Side-chain requirements for a minibinder against a pseudouridylate synthase

A protein surface that mixes exposed hydrophobic groups with charged and polar ones poses a chemical problem: a binder must cover the former without stripping water from the latter and leaving them unpartnered. The site studied here, on the 23S RNA-specific pseudouridylate synthase of Gynuella sunshinyii, presented such a mixture across helices and neighbouring loops. All structures and binding effects described here were inferred by computation, and none was observed experimentally.

Target sequence: MNEKKEKPNVANMKIHFSHTDFIVVDKPSGLPVHGDQANNVVDLWRQHLGQEVFPCHRLDKDTSGLLLLALNTEAAAELSQQFFLRKVEKYYFGVSTARPKKSQGKVIGDLKKSRNGNYKLTRELKNPAVTYFFSRGLKPGYRALLFKPLTGQTHQLRVIAKSLGAPLLGDPRYDGNNADRMYLHACYLKFDYQQQSYANWLPPDTGDLFKELLLPEDDPWRHPEQLDWPV

Starting binder, 79 residues: MIVLSESFEKPADEPSEENRRNVRRLIAENLGITDAELRRVMIGEGFALVEFRHRGRIYALLLVDRDGEWRVKSLIQLD

Backbone model:
Amino acid sequence: MNEKKEKPNVANMKIHFSHTDFIVVDKPSGLPVHGDQANNVVDLWRQHLGQEVFPCHRLDKDTSGLLLLALNTEAAAELSQQFFLRKVEKYYFGVSTARPKKSQGKVIGDLKKSRNGNYKLTRELKNPAVTYFFSRGLKPGYRALLFKPLTGQTHQLRVIAKSLGAPLLGDPRYDGNNADRMYLHACYLKFDYQQQSYANWLPPDTGDLFKELLLPEDDPWRHPEQLDWPV
Amino acid sequence: MIVLSESFEKPADEPSEENRRNVRRLIAENLGITDAELRRVMIGEGFALVEFRHRGRIYALLLVDRDGEWRVKSLIQLD
């Protein structure tokens, strides 16, 4: 068998929502959003659509879930501004093999570069990352995490999870145990565009433990935007 | 002509020194502000988002490039 895997294409990235000026896609784990590598989300969609595609925000390579892509430069600027001004509402699911130091709450602090491209949480508040979270049991030995980041800094939720003593499963960079994937998924994305609101919900569908995360309609985590978040 | 390199592949708060110099030049040319203290910079294709401090206030600036000419699209005082 060829050691090289199948070339990624957009068939693995379902369009969740389509608008004249943007698309919302389901980014798979393991595919970078943008970069020097030829196989990234933006370049694959440019090739598929035969037109310009622009990132408005990013997810880490191994994070899955909702990703917003603009289809022209004016939309790219306007949508990117929503993220920059922190007007976007985002929620993420994660899984850890450890209990967080507290079952829910707020984590705030600067993220500073450390060794080997890693980041660490500090007590400084020059440009702090701000994250709220809940946690609960998923099954014996596993905790489910629900994050509401108000900021979008590099590796933010991975660093926050480690700082809570509950590193994300499948994230060896931040002390997570090996697994079939890194367990972080962008499940909800709400943004405004030209005076209309667009809210998107996409539960995770890959990863053995994400398949255990059953979210029937009456589960409070099925509607993370309706939870009593401390603001 | 001022050219800004994209920074989506790097932390949003770590633009290159060249990008930082060019952003300061754009602020001076478009707003007449020569002493802006840059806080956050995000550079995309044909636009730049800048948070800066000037005379004790914090601003969010959106610059867009139209055919090699950078223009202010919006300027918002955050505090």

In the starting model, the binder's β-strands lay against the target helix bearing A76, A77, S80, Q81 and F84, while a binder loop reached the target's H34, P55 and R58. Each variant carried one mutation in the current lead, initially the starting design, and was compared with that lead.

(1) Consider L to I at position 49, which was predicted to worsen binding greatly. From the second strand, leucine had rested against the target's S80, Q81 and F84. Isoleucine met F54 instead, in a shifted pose that also lost the backbone hydrogen bond between binder F8 and target R58. Branching nearer the backbone may have fitted the helix less well. The starting design remained the lead.

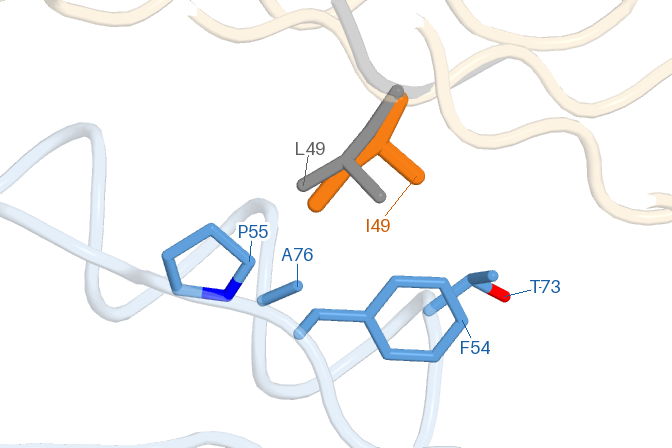
L to I at position 49, with the old binder laid onto the new pose near target F54, P55, T73 and A76; in close-ups the old side chain is gray, the new one orange and target residues blue. The close-ups each come from a single predicted structure, whose polar contacts are dashed; the text goes by what most predictions agree on, which may be fewer bonds.

(2) As far as predicted binding went, L to Y at position 49 was highly detrimental. No reliable bound arrangement emerged, and the mutation was dropped. The space leucine had filled beside target S80, Q81 and F84 may have been too confined for a rigid phenol ring.

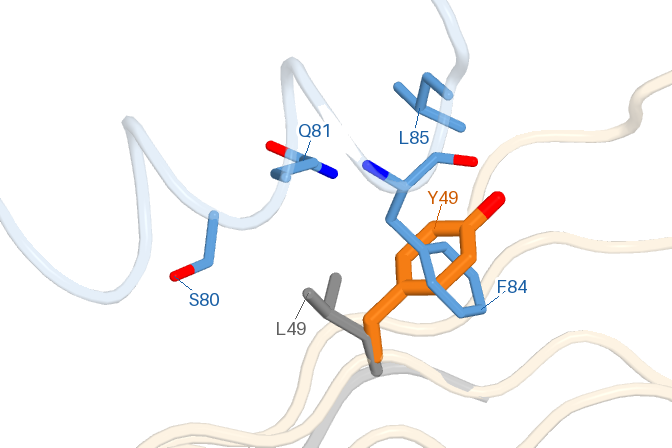
L to Y at position 49, laid onto the earlier pose beside target S80, Q81, F84 and L85.

(3) Against the current lead, K to R at position 73 was predicted to give a far poorer binder. Lysine, on the fourth strand, had formed a salt bridge with target E74, whereas the arginine variant could not be placed with confidence. Since the charge was conserved, the contacts offered no clear explanation. Lysine was retained.

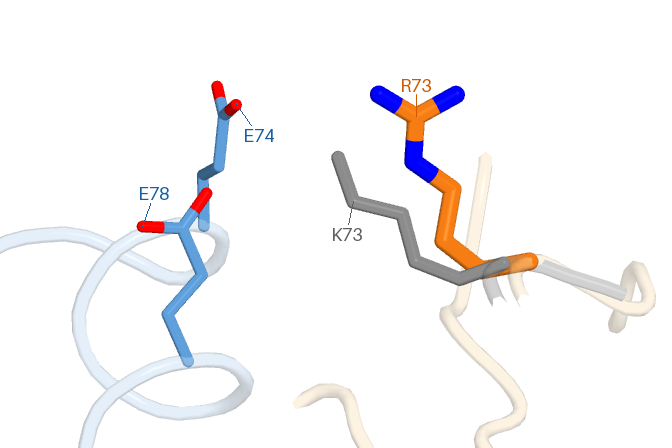
K to R at position 73, laid onto the earlier pose near target E74 and E78.

(4) Consider E to F at position 6, which was predicted to improve binding. This loop glutamate had hydrogen-bonded to target H34. Phenylalanine found no stable partner itself, but nearby binder F8 gained contact with H34, suggesting an indirect benefit from a resettled loop. This variant became the current lead.

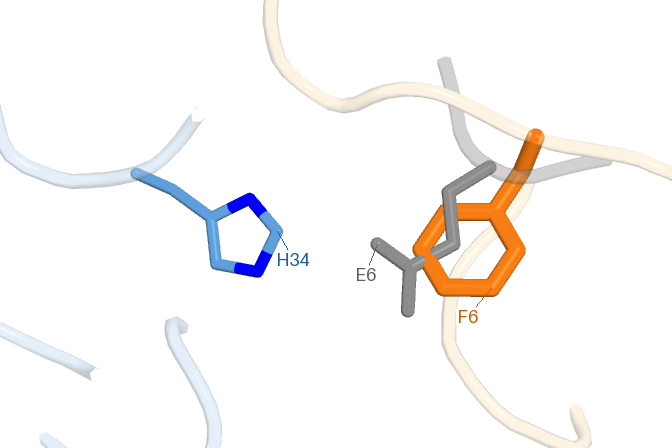
E to F at position 6, with target H34.

(5) For predicted binding, L to I at position 49 was detrimental in this new lead. Isoleucine kept leucine's contacts with target S80, Q81 and F84, and binder L78 additionally reached target L85. The penalty, milder than in variant 1, thus reflected no lost partner at this position and may have arisen from a poorer fit in shape. Leucine stayed.

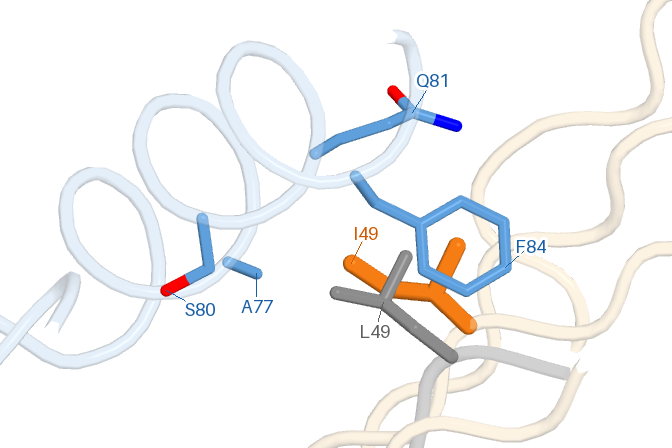
L to I at position 49, with target A77, S80, Q81 and F84.

(6) Relative to the current lead, S in place of M at position 42 was predicted to leave a much weaker binder. Methionine, on the first strand, had lain against target F84; with serine, the model found no dependable pose. A hydroxyl group may have been costly to bury beside that aromatic ring. The lead was unchanged.

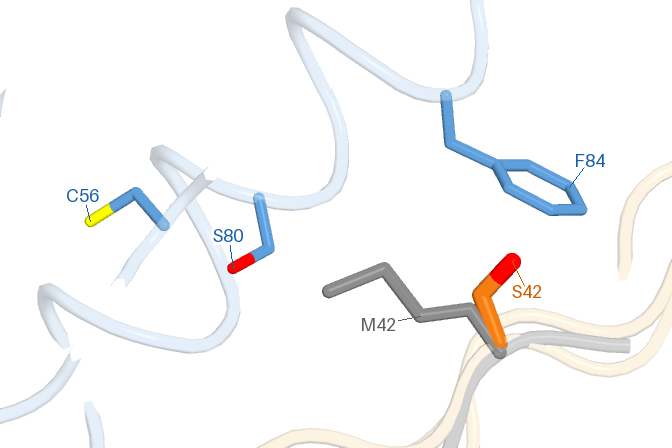
M to S at position 42, laid onto the earlier pose near target C56, S80 and F84.

(7) Consider E to L at position 45, which was predicted to leave binding much as it was. Leucine kept this loop position's contact with target F54 but gave up the salt bridge to target R46. Binder F8 gained contact with R46 and a backbone hydrogen bond to target H34, while binder L62 lost target Q81. These changes may have cancelled out, and the mutation was not adopted.

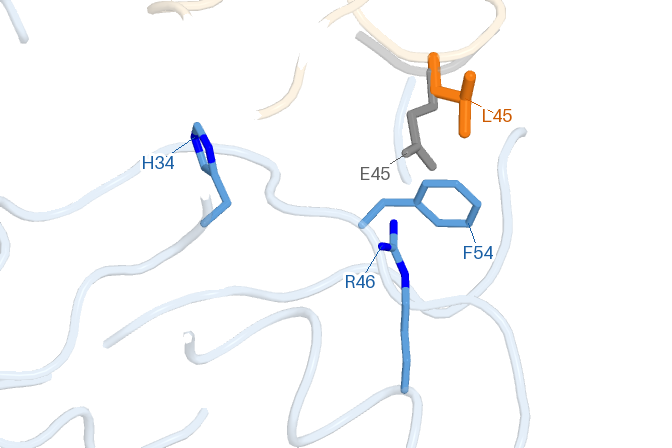
E to L at position 45, with target H34, R46 and F54.

(8) In terms of predicted binding, M to F at position 42 was neutral. Phenylalanine touched target F84 just as methionine had, so a larger nonpolar group appeared to fit without adding anything. Methionine was kept.

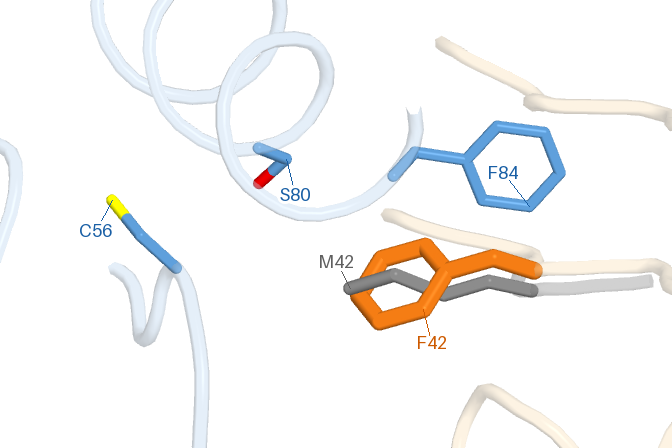
M to F at position 42, with target C56, S80 and F84.

(9) Against the current lead, L to F at position 38 left predicted binding essentially unchanged. Neither side chain at this first-strand position engaged the target consistently, which probably explained the indifference. The lead stood.

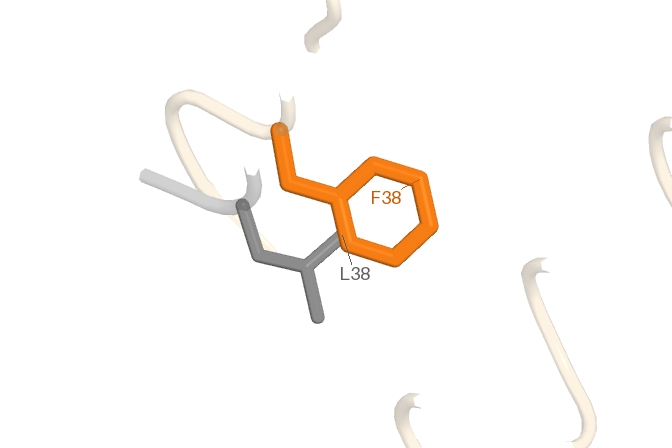
L to F at position 38, with no target residue near enough to draw.

(10) Consider F to L at position 47, which was predicted to weaken binding sharply. From the second strand, phenylalanine had covered target A76, A77 and S80, and the leucine variant yielded no trustworthy complex. Such small residues leave a shallow, open helix face, which a broad ring plausibly covered better than leucine could. Phenylalanine was retained.

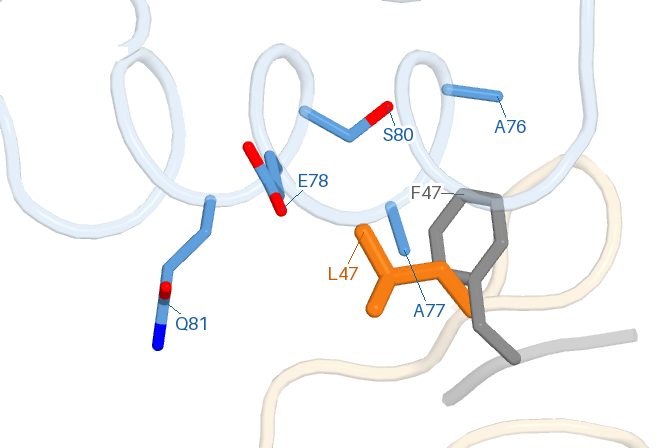
F to L at position 47, laid onto the earlier pose beside target A76, A77, E78, S80 and Q81.

(11) As far as binding the target went, K to A at position 10 was computed to be neutral. Both residues only grazed target R58 from the loop, and removing a positive charge near that arginine brought no evident advantage. The mutation was not carried forward.

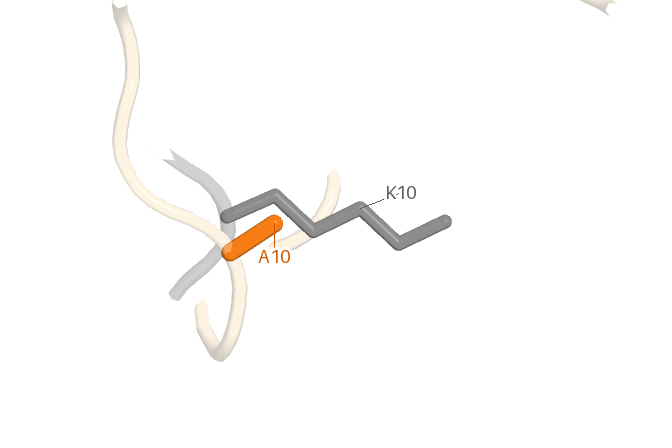
K to A at position 10, with no target residue near enough to draw.

(12) Compared with the current lead, E to L at position 9 was predicted to give an equivalent binder. This loop glutamate had touched target G35 and hydrogen-bonded to the backbone of target D36, close to that residue's like charge. Leucine made no lasting contact. Binder E14 also lost its salt bridge to target K113, and binder R40 its contact with target N127. Relief of repulsion may have offset these losses. Glutamate stayed.

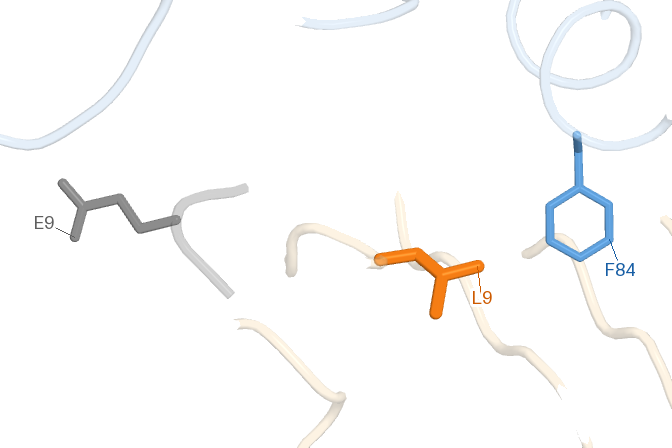
E to L at position 9, with the old binder laid onto the new pose near target F84.

(13) Consider P to L at position 15, which was predicted to improve binding greatly. Neither residue held a contact with the target, but the preceding loop changed partners: binder F6 gained target P55, F8 gained target H57, and E9 met target F84 and escaped the charge of D36. The salt bridge from binder E14 to target K113 was lost, as was the contact of binder L62 with target A77. Removing proline's backbone constraint may have let the loop seat its aromatic rings more fully. This variant became the current lead.

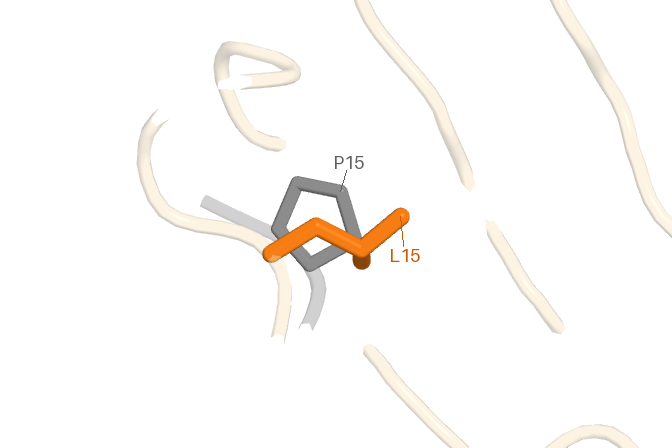
P to L at position 15, with no target residue near enough to draw.

(14) For predicted binding, D to E at position 13 was neutral. The loop aspartate had only brushed target K112, and the longer glutamate formed no persistent contact, so little seemed to be at stake. Aspartate was kept.

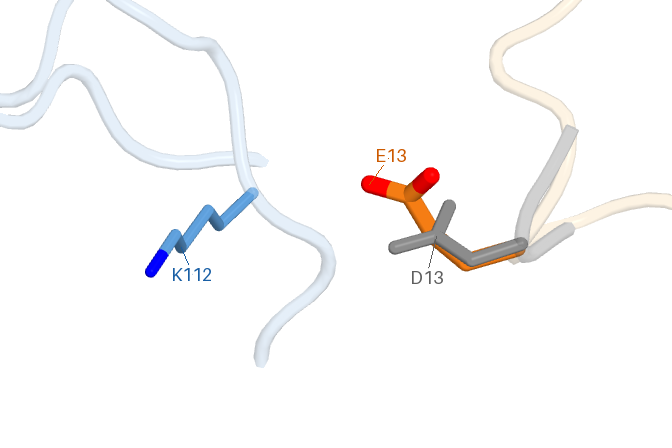
D to E at position 13, with target K112.

(15) Against the current lead, E to H at position 9 was predicted to produce a far poorer binder. Both side chains lay against target F84, so the contacts did not account for the drop. Leucine had been tolerated here, although in an earlier lead whose loop sat differently. The mutation was discarded.

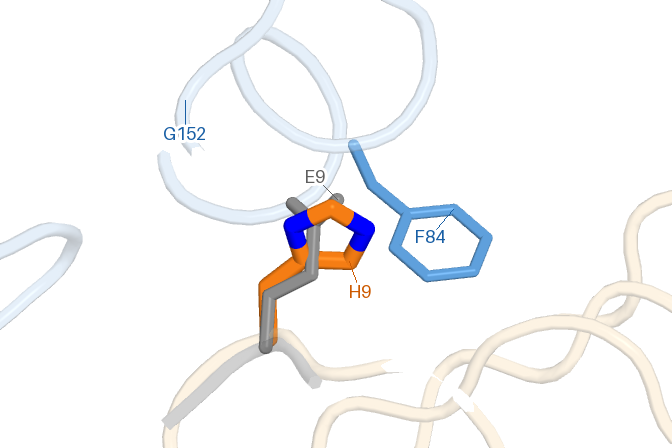
E to H at position 9, with target F84 and G152.

(16) Consider M to A at position 42, which was predicted to have little effect on binding. In this lead methionine touched target S80 and F84. Alanine kept only F84, while binder D13 gained a salt bridge with target K112. Together with the serine and phenylalanine variants, this suggested that nonpolar character mattered more than size, though alanine was tested in a different lead. Methionine remained.

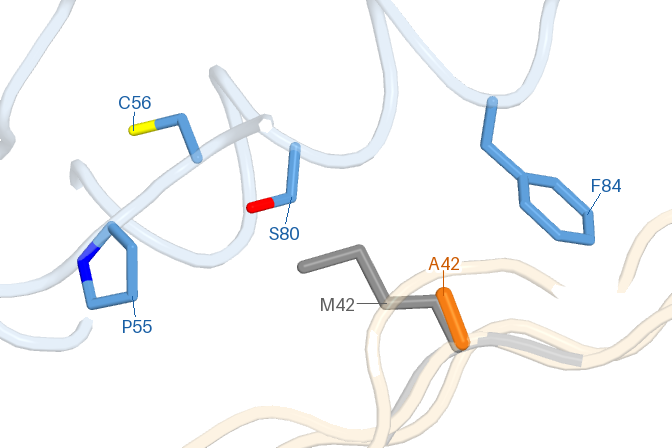
M to A at position 42, with target P55, C56, S80 and F84.

(17) As far as predicted binding went, F to Q at position 47 was strongly detrimental. Glutamine still reached target A76 and A77 and formed a hydrogen bond with S80. That bond apparently could not replace the ring's broad nonpolar coverage, consistent with the leucine result. Phenylalanine was again retained.

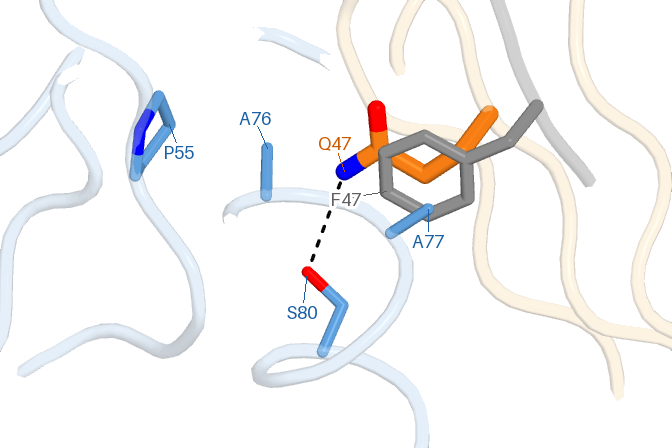
F to Q at position 47, with target P55, A76, A77 and S80.

(18) Relative to the current lead, A to L at position 60 was predicted to leave a poorer binder. Alanine, on the third strand, had scarcely reached target L85. Leucine contacted target Q81, F84 and L85, but the hydrogen bond from binder S74 to Q81 disappeared. The added bulk may have crowded Q81 away from its polar partner, and the mutation was not kept.

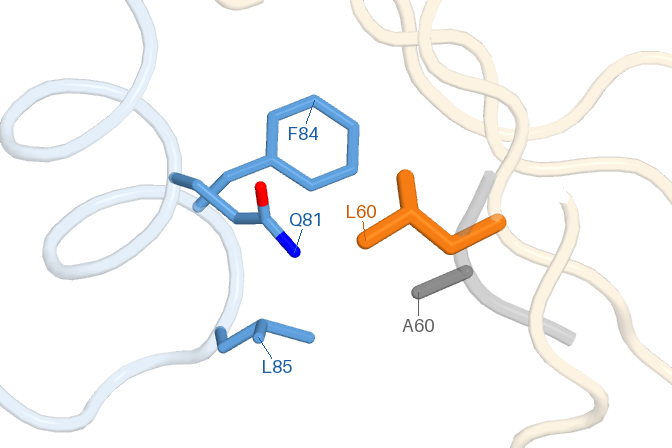
A to L at position 60, with target Q81, F84 and L85.

The best design overall was variant 13, which combined E to F at position 6 with P to L at position 15. It was predicted to bind far better than the starting design, and its interface was modelled with confidence.

Final sequence: MIVLSFSFEKPADELSEENRRNVRRLIAENLGITDAELRRVMIGEGFALVEFRHRGRIYALLLVDRDGEWRVKSLIQLD

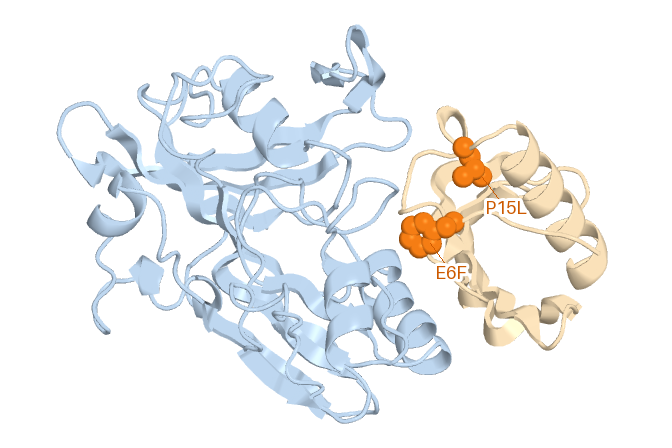
The final complex, with the target pale blue, the binder pale orange and the side chains that differ from the start shown as orange spheres.

Overall, the predictions favored close nonpolar coverage of the target helix. They called for a broad aromatic ring at binder position 47 over target A76, A77 and S80, leucine at position 49 against S80, Q81 and F84, and a nonpolar residue of almost any size at position 42 beside F84. A small residue at position 60 was preferred, possibly to preserve the hydrogen bond from binder S74 to target Q81. In the loop, they favored phenylalanine at position 6 and leucine over proline at position 15, with binder F6 and F8 together covering target H34, P55, H57 and R58. The salt bridge from binder E45 to target R46 appeared dispensable. The predictions argued against leucine or glutamine at position 47, isoleucine or tyrosine at 49, serine at 42, leucine at 60 and, for reasons that remained unclear, histidine at 9 and arginine at 73.